An aspartate on an exposed helix marked the site where a nanobody was modelled against CopZ, a copper resistance protein from Cyanobacteriota. Small alanines lay beside it, arginines followed farther along the helix, and a neighbouring strand offered its backbone for hydrogen bonding. None of the nanobodies described here was made or assayed, so their structures and binding outcomes are all predictions.

Target sequence: MTATTPLQLNVPDMACQGCADAIAQAVRRHDPDSQLEADLERKTVWLHTSASEAQVAEAIRNAGYSVA

Starting nanobody, numbered sequentially along the chain: QVQLQESGGGLVQPGGSLRLSCAASGFTFPPHSLGWFRQAPGKEREFVAASNRGRGTTNYADSVKGRFTISTDNAKNTVYLQMNSLNSGDTAVYYCAAEEMRITSRGILIYRLYWGQGTQVTVSS

Structure prediction before any mutation:
Amino acid sequence: MTATTPLQLNVPDMACQGCADAIAQAVRRHDPDSQLEADLERKTVWLHTSASEAQVAEAIRNAGYSVA
Amino acid sequence: QVQLQESGGGLVQPGGSLRLSCAASGFTFPPHSLGWFRQAPGKEREFVAASNRGRGTTNYADSVKGRFTISTDNAKNTVYLQMNSLNSGDTAVYYCAAEEMRITSRGILIYRLYWGQGTQVTVSS
């Protein structure tokens, strides 16, 4: 069951599509039903996921990116 | 309409091998990545392996490294999973997953994930 409101996280060092790809992959290892959107200019990701914000942030950090 | 069709599952003895296939169709553009997840009874679906089309990179779950090999035939939008040295812990329904990535006119990256129906792999003595 996915969350009704997407999580929004700031990832200040997400500079390119490759960064967004890595973040998407990292989140999907925790929640394979997640859906992700990324804005490279605003360094923001939006996620529809059943995972908690803490779980998502940890997944992103483990992929090598900062979460503000 | 996007469709993912898995094949190649079955019953195998411990130490045996299987090769799974997944054909992806109905995408406007080739999928951004193709991969495999699995779900054992009473467990959450877990990542197994993925291939990123753009960089030719592959990633594996620690539990399958050295035993499983993912490969792709990009001309056919098909992904394969060669599973060797199977043990009872590999028993699960294996799902093909395809990731479509689209960029909006405002530069927003949208990632959509599509799933196959699953194919059963059973490892028993």

In the starting model, Y111 of the binder's CDR3 loop lay against target A20, D21, A24 and L36. It hydrogen-bonded to the side chain and backbone of D21, the helix aspartate, which also bonded to binder H32 in CDR1. The backbones of binder L109 and Y111 paired with the target strand at A38 and L36. Binder E99 and L113 met target R28, while the framework covered target R29, P32 and D33. This nanobody was the first working design, and each round was built on, and compared with, the best design so far.

Round 1 introduced I108→T/L113→Y, and predicted affinity stayed about the same. Binder T108 kept the isoleucine's contact with target D39 and added a hydrogen bond to E37, which also gained a salt bridge from binder R106. Y113 remained against target R28 while reaching S34 and the backbone of A24. Losses may have offset these gains, since binder R45 left target P32 and D33, and binder L109 no longer packed against target A38. Neither change was kept.

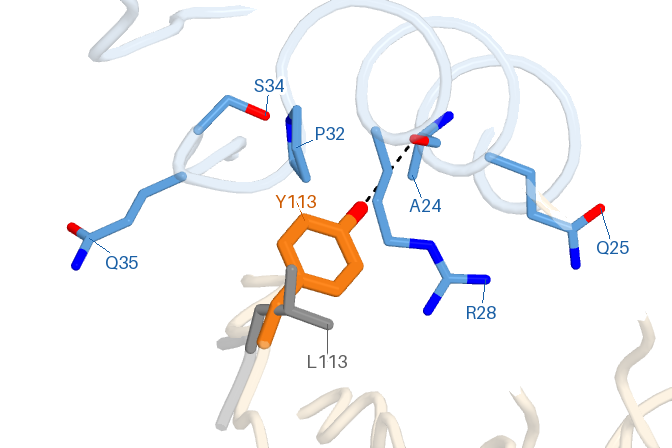
L113→Y, with the old side chain in gray, the new one in orange, and target residues including A24, R28 and S34 in blue. In every panel, a dashed line is a polar contact in that particular model; the description keeps to bonds found in a majority of the models.

With G54→S/E99→S/L113→R in round 2, predicted affinity decreased sharply. No reliable binding position emerged, so only the old contacts offered clues. Binder G54 had no steady partner, but E99 had formed a salt bridge with target R28 and L113 had rested against it. Removing the acid while adding a positive charge nearby plausibly turned attraction into repulsion.

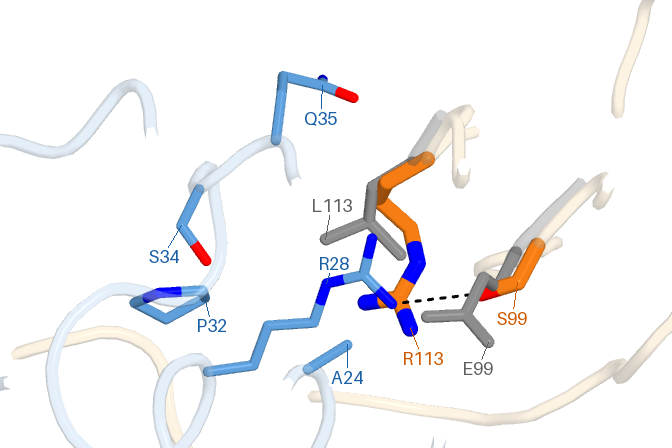
L113→R/E99→S near target A24, R28 and S34.

Round 3 combined G107→A/L109→I/Y111→E, and the modelled interface deteriorated severely, leaving the binder's placement uncertain. Glutamate would have set a negative charge near target D21 while removing the ring that covered A20 and A24. Isoleucine, branched closer to the backbone, may also have fitted target Q17 and L40 less well than leucine had.

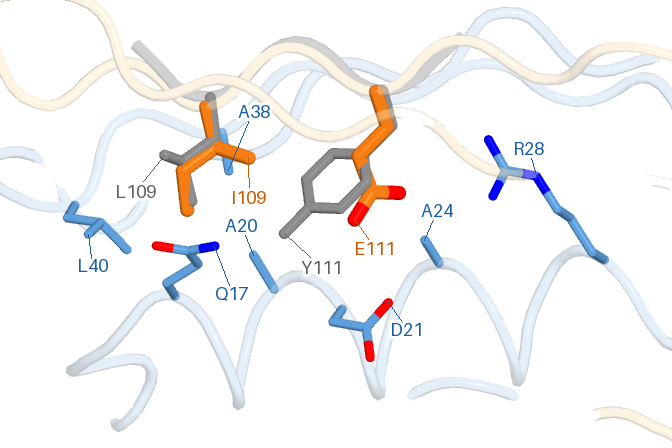
Y111→E/L109→I beside target Q17, D21, A24 and L40.

The changes in round 4 were A50→G/L109→M/Y111→L. Predicted affinity decreased, though less steeply, and the complex could not be modelled with confidence. Leucine preserved hydrophobic character at binder position 111 but had no side-chain donor for target D21. The effects of altering binder L109 on the target strand and A50, which had only grazed target Q25, could not be separated out.

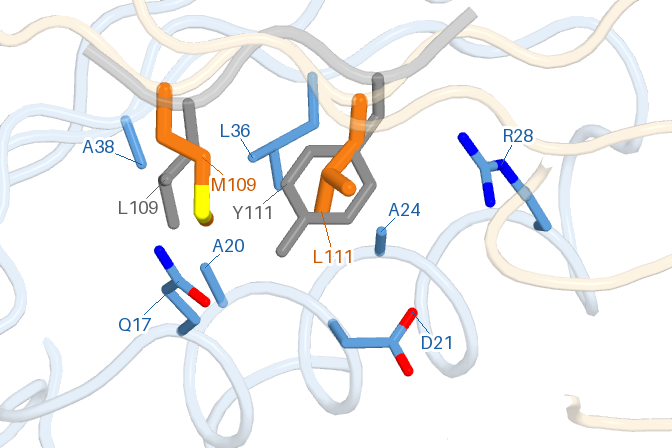
Y111→L/L109→M with target Q17, D21, L36 and A38.

In round 5, I108→T/Y111→W brought a large decrease in predicted affinity. Tryptophan is aromatic and can donate a hydrogen bond, but it is wider than tyrosine and carries its donor elsewhere. In these surroundings it may have been unable to reproduce the tyrosine's bonds to target D21, although no dependable model was available to show this.

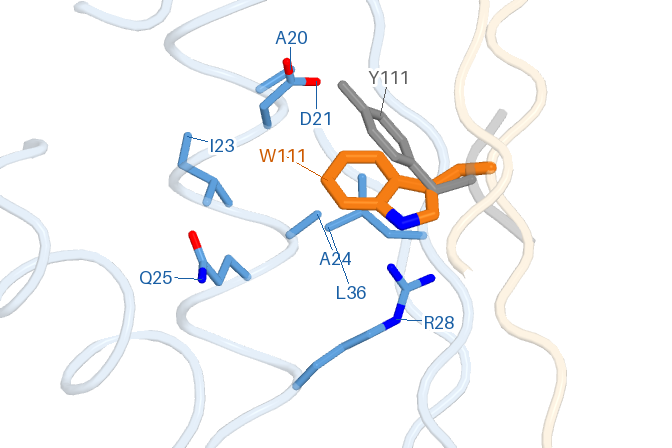
Y111→W, overlaid on the earlier design's pose, near target A20, D21, A24 and L36.

Round 6 tried A50→G/Y111→R/L113→P, and the modelled interface deteriorated badly, with no settled arrangement. Arginine might have complemented target D21 in charge, but it was probably a poor substitute for a ring lying across alanines. Proline, replacing the leucine against target R28, could also have distorted the CDR3 backbone.

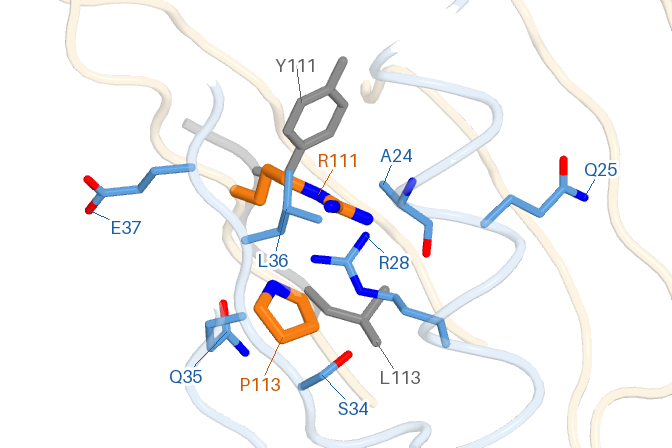
Y111→R/L113→P, overlaid on the earlier design's pose, beside target A24, R28 and L36.

After E99→D/I103→T/Y111→W in round 7, predicted affinity was far lower and the geometry unresolved. Binder I103 had only brushed target Q17. The other changes shortened the acid that paired with target R28 and reshaped the ring over D21, so this combination may have disturbed both parts of the helix contact at once.

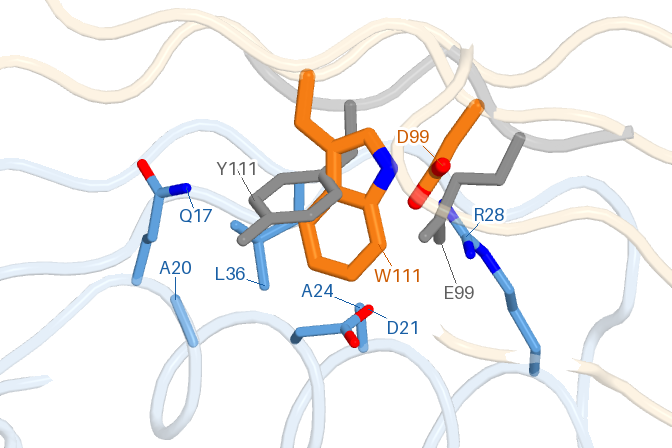
Y111→W/E99→D among target D21, A24, R28 and L36.

Round 8 made P30→S/E99→S/I108→R, which greatly decreased predicted affinity. Binder P30 had no lasting contact to lose. An arginine at 108 looked compatible with the acidic target residues E37 and D39, but no trustworthy model supported such a pairing. As in round 2, serine at 99 removed the charge that had faced target R28, a possible shared cause.

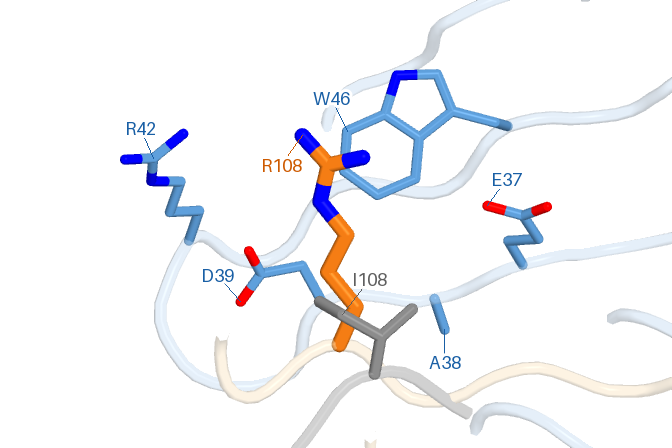
I108→R near target E37, D39 and R42.

H32→N/E99→S/L113→R followed in round 9, and the modelled interface deteriorated just as broadly, ranking far below the working design with no clear placement. The variant repeated the charge changes of round 2 around target R28 and also replaced the histidine bonded to target D21. The result therefore said little about asparagine itself.

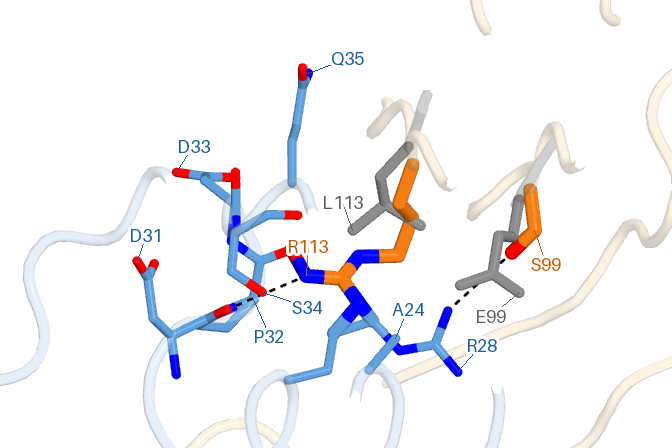
L113→R/E99→S with target R28, P32, D33 and S34.

Round 10 tested A50→G/G107→R/Y111→F, and predicted affinity decreased steeply. Phenylalanine retained the ring but lacked the hydroxyl, consistent with a need for a donor toward target D21. However, replacing binder G107, close to target A38, could also have strained the loop, and the model was too uncertain to distinguish these explanations. The starting nanobody remained the working design.

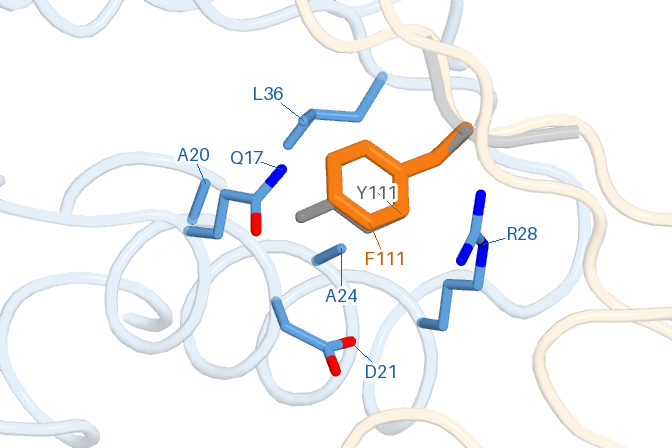
Y111→F beside target A20, D21, A24 and L36.

Round 11 introduced N52→H/L113→Y, and predicted affinity increased. In CDR2, binder N52 had scarcely reached target D21, whereas the larger histidine packed against Q25 and hydrogen-bonded to it. Y113 kept the contact with target R28 and extended to S34, although binder E99 lost its salt bridge. Because L113→Y had also appeared in the neutral first round, histidine was the likelier contributor, but neither change was tested alone. Both entered the working design.

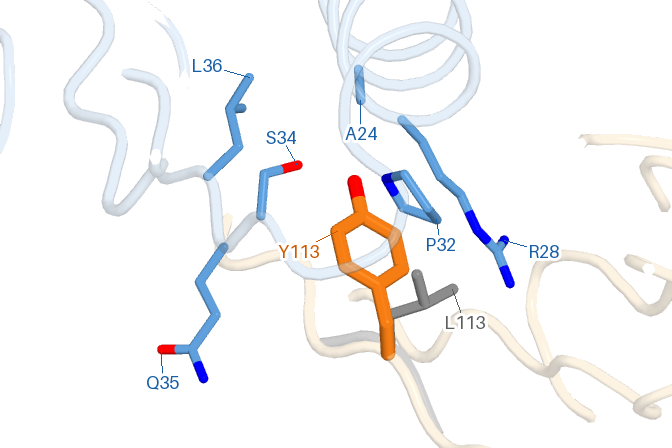
L113→Y near target A24, R28 and S34.

With R55→K/G107→S/Y111→W in round 12, the modelled interface deteriorated greatly. Binder R55 had donated a hydrogen bond to the backbone of target G18, which the shorter lysine might have missed. The variant also replaced a flexible glycine and the tyrosine over target D21, and without a credible structure the loss could not be assigned.

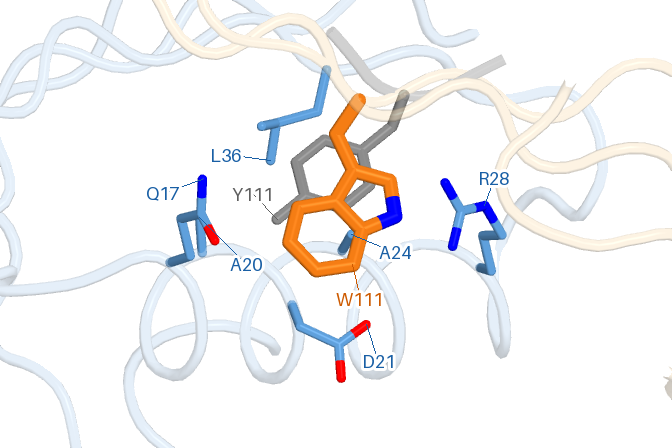
Y111→W with target Q17, A20, D21 and A24.

Round 13 combined H32→N/I108→T/Y111→W, and predicted affinity decreased by a wide margin. Binder H32 and Y111 had each hydrogen-bonded to target D21. Their replacements were also potential donors, yet the binder found no convincing position, so the old contacts did not readily explain the result.

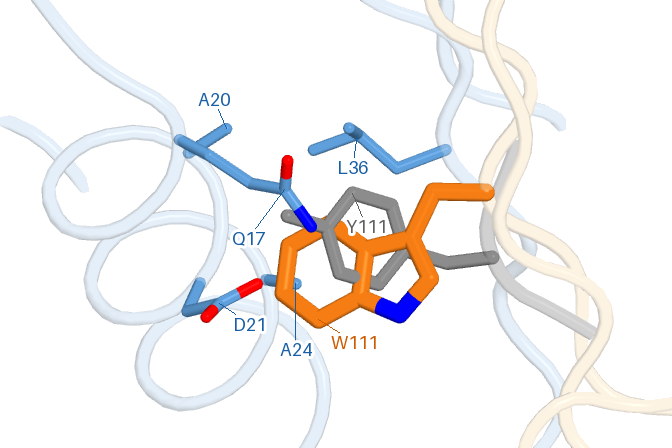
Y111→W near target A20, D21 and L36.

In round 14, H32→N/A98→E/E99→G produced a severe deterioration of the modelled interface, with the orientation left in doubt. Binder A98 and E99 made only marginal contact with target R28 in the working design, so little direct packing was at stake there. A larger charged residue followed by a flexible glycine may instead have unsettled the base of CDR3.

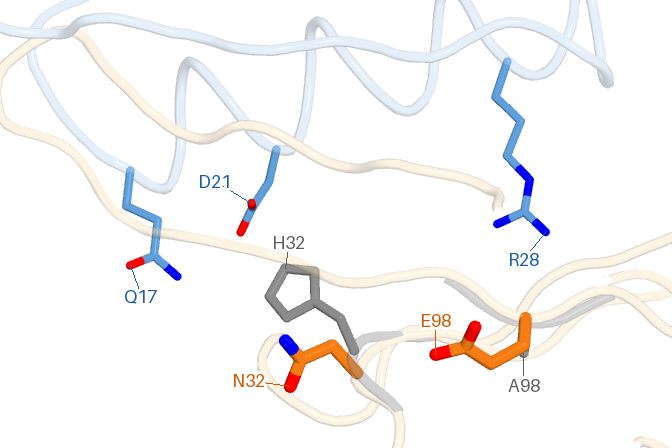
H32→N/A98→E, overlaid on the earlier design's pose, with target Q17, D21 and R28.

Round 15 applied I108→T/Y111→W to the current working design, and predicted affinity decreased sharply. As in round 5, no reliable arrangement replaced the tyrosine's contacts with target D21 and L36. The presence of binder H52 and Y113 was evidently not enough to accommodate this pair.

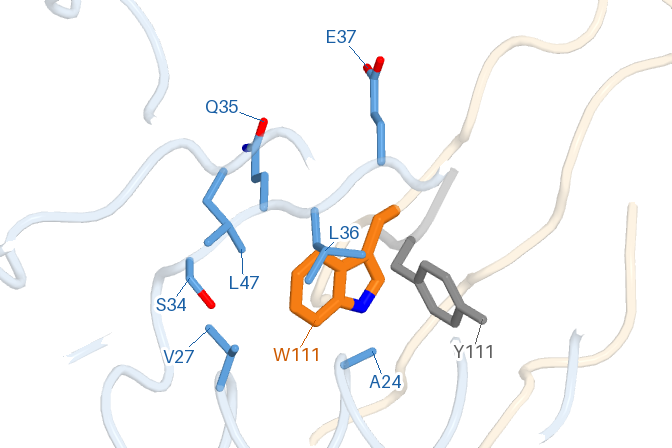
Y111→W, overlaid on the earlier design's pose, near target A24, L36 and E37.

Round 16 combined H32→N/E99→D/Y111→W, and predicted affinity increased sharply. Binder W111 covered target A20, D21, A24 and L36, as tyrosine had, and extended to E37 and A38. It kept a hydrogen bond to D21 but gave up those to the backbones of D21 and L36. Binder N32 also bonded to target D21, while D99 gained a hydrogen bond to target Q25 despite lying near the like charge of D21. Elsewhere, binder N59 reached target R29, binder W115 reached target R28, binder M101 moved from target Q17 to D21, and binder Y113 lost target S34.

Each of these changes had already appeared in much poorer variants. Their joint effect suggested that smaller side chains at 32 and 99 let the larger ring settle, since tryptophan had fared badly with either one alone, albeit alongside other changes. All three were carried forward.

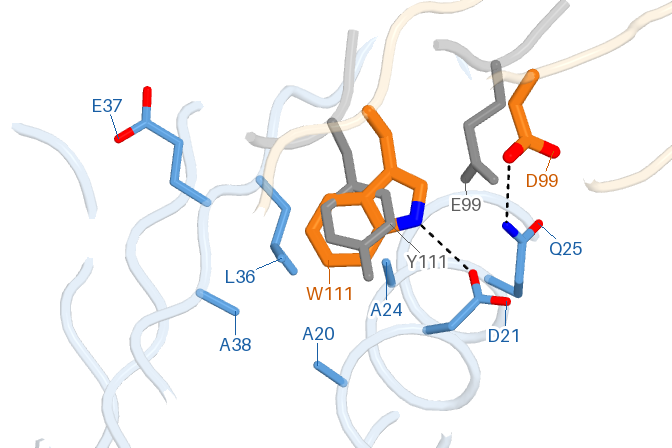
Y111→W/E99→D among target D21, A24, Q25, L36 and A38.

The changes in round 17 were H52→N/W111→Y/Y113→W, and the modelled interface deteriorated greatly. Binder H52 had by then been hydrogen-bonding to target D21, which asparagine hardly reached. Y111 recovered its backbone bonds but gave up packing against target E37 and A38. W113 spread over target A24, R28, P32, S34 and L36 and hydrogen-bonded to the target loop, while framework residues F37 and N59 lost target P32 and R29. The new contacts apparently did not repay the losses, and the variant was set aside.

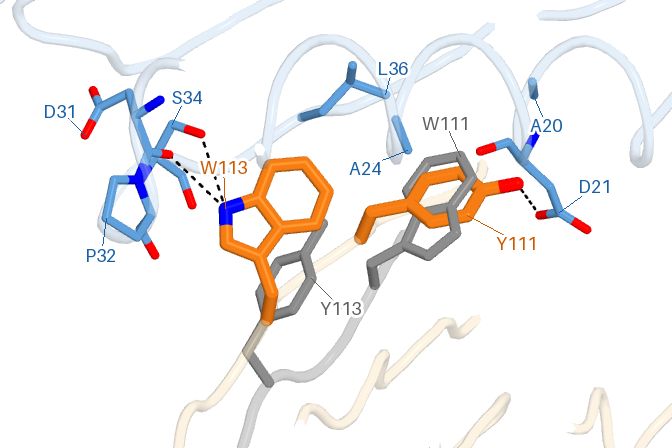
W111→Y/Y113→W beside target D21, A24, P32 and S34.

H52→R/D99→L, in round 18, caused a large decrease in predicted affinity and left no well-defined complex. Leucine removed the like charge near target D21, but it also removed the hydrogen bond to Q25 and put a hydrocarbon in polar surroundings. Arginine may have been too long for the space from which histidine had reached D21. The working design stayed as it was.

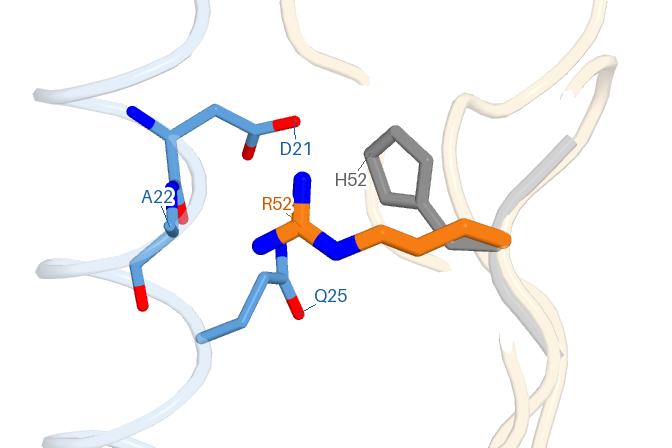
H52→R, overlaid on the earlier design's pose, near target D21, A22 and Q25.

Round 19 introduced T104→S/I108→T/I110→Y, and the modelled interface improved. Where isoleucine had touched only target D39, binder T108 lay along E37, A38 and D39 and hydrogen-bonded to E37. Binder R106 gained a salt bridge to the same glutamate, as in round 1. S104 just reached target E37, whereas Y110 surrendered the isoleucine's packing there and only skimmed L36. A more polar face plausibly suited this acidic strand, though no single change could be credited. All three were kept.

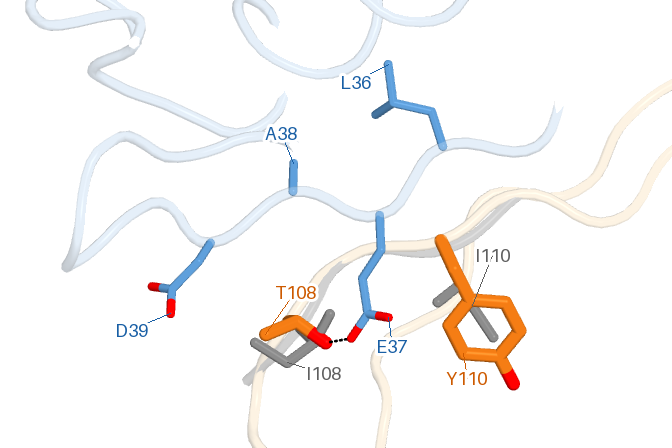
I108→T/I110→Y along target L36, E37, A38 and D39.

The best design overall carried H32→N/N52→H/E99→D/T104→S/I108→T/I110→Y/Y111→W/L113→Y. Its interface was modelled with confidence, and its predicted affinity was far above that of the starting nanobody.

Final sequence: QVQLQESGGGLVQPGGSLRLSCAASGFTFPPNSLGWFRQAPGKEREFVAASHRGRGTTNYADSVKGRFTISTDNAKNTVYLQMNSLNSGDTAVYYCAADEMRISSRGTLYWRYYWGQGTQVTVSS

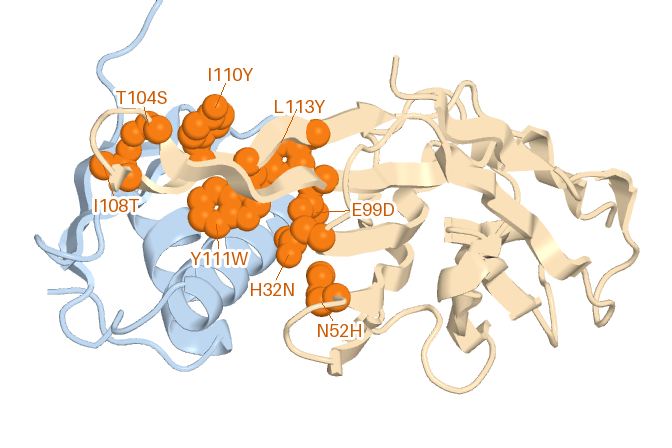
The whole final complex, with the target in pale blue, the binder in pale orange and the side chains that differ from the start as orange spheres.

The predictions favored an aromatic hydrogen-bond donor at binder position 111, covering target A20, A24 and L36 while bonding to D21. Tyrosine served in the original surroundings, and tryptophan was favored only in the company of N32 and D99, in designs that also had H52. Around that ring, the target helix was best matched by polar partners, with binder N32 and R55 at target D21, binder H52 and D99 at target Q25, and binder N59 at target R29.

Along the target strand, the favored design used a hydrophobic L109 whose backbone paired with target A38, together with a small hydroxyl-bearing T108 and a positive R106 facing target E37. At the other end of the site, the binder's aromatic F37, F47, Y113 and W115 covered target R28, R29 and P32. The predictions disfavored combinations that put a charged, aliphatic or donor-free side chain at 111, removed the acid at 99, or placed arginine or proline at 113. Because every round altered several residues, these preferences applied to groups of side chains, above all those gathered around target D21.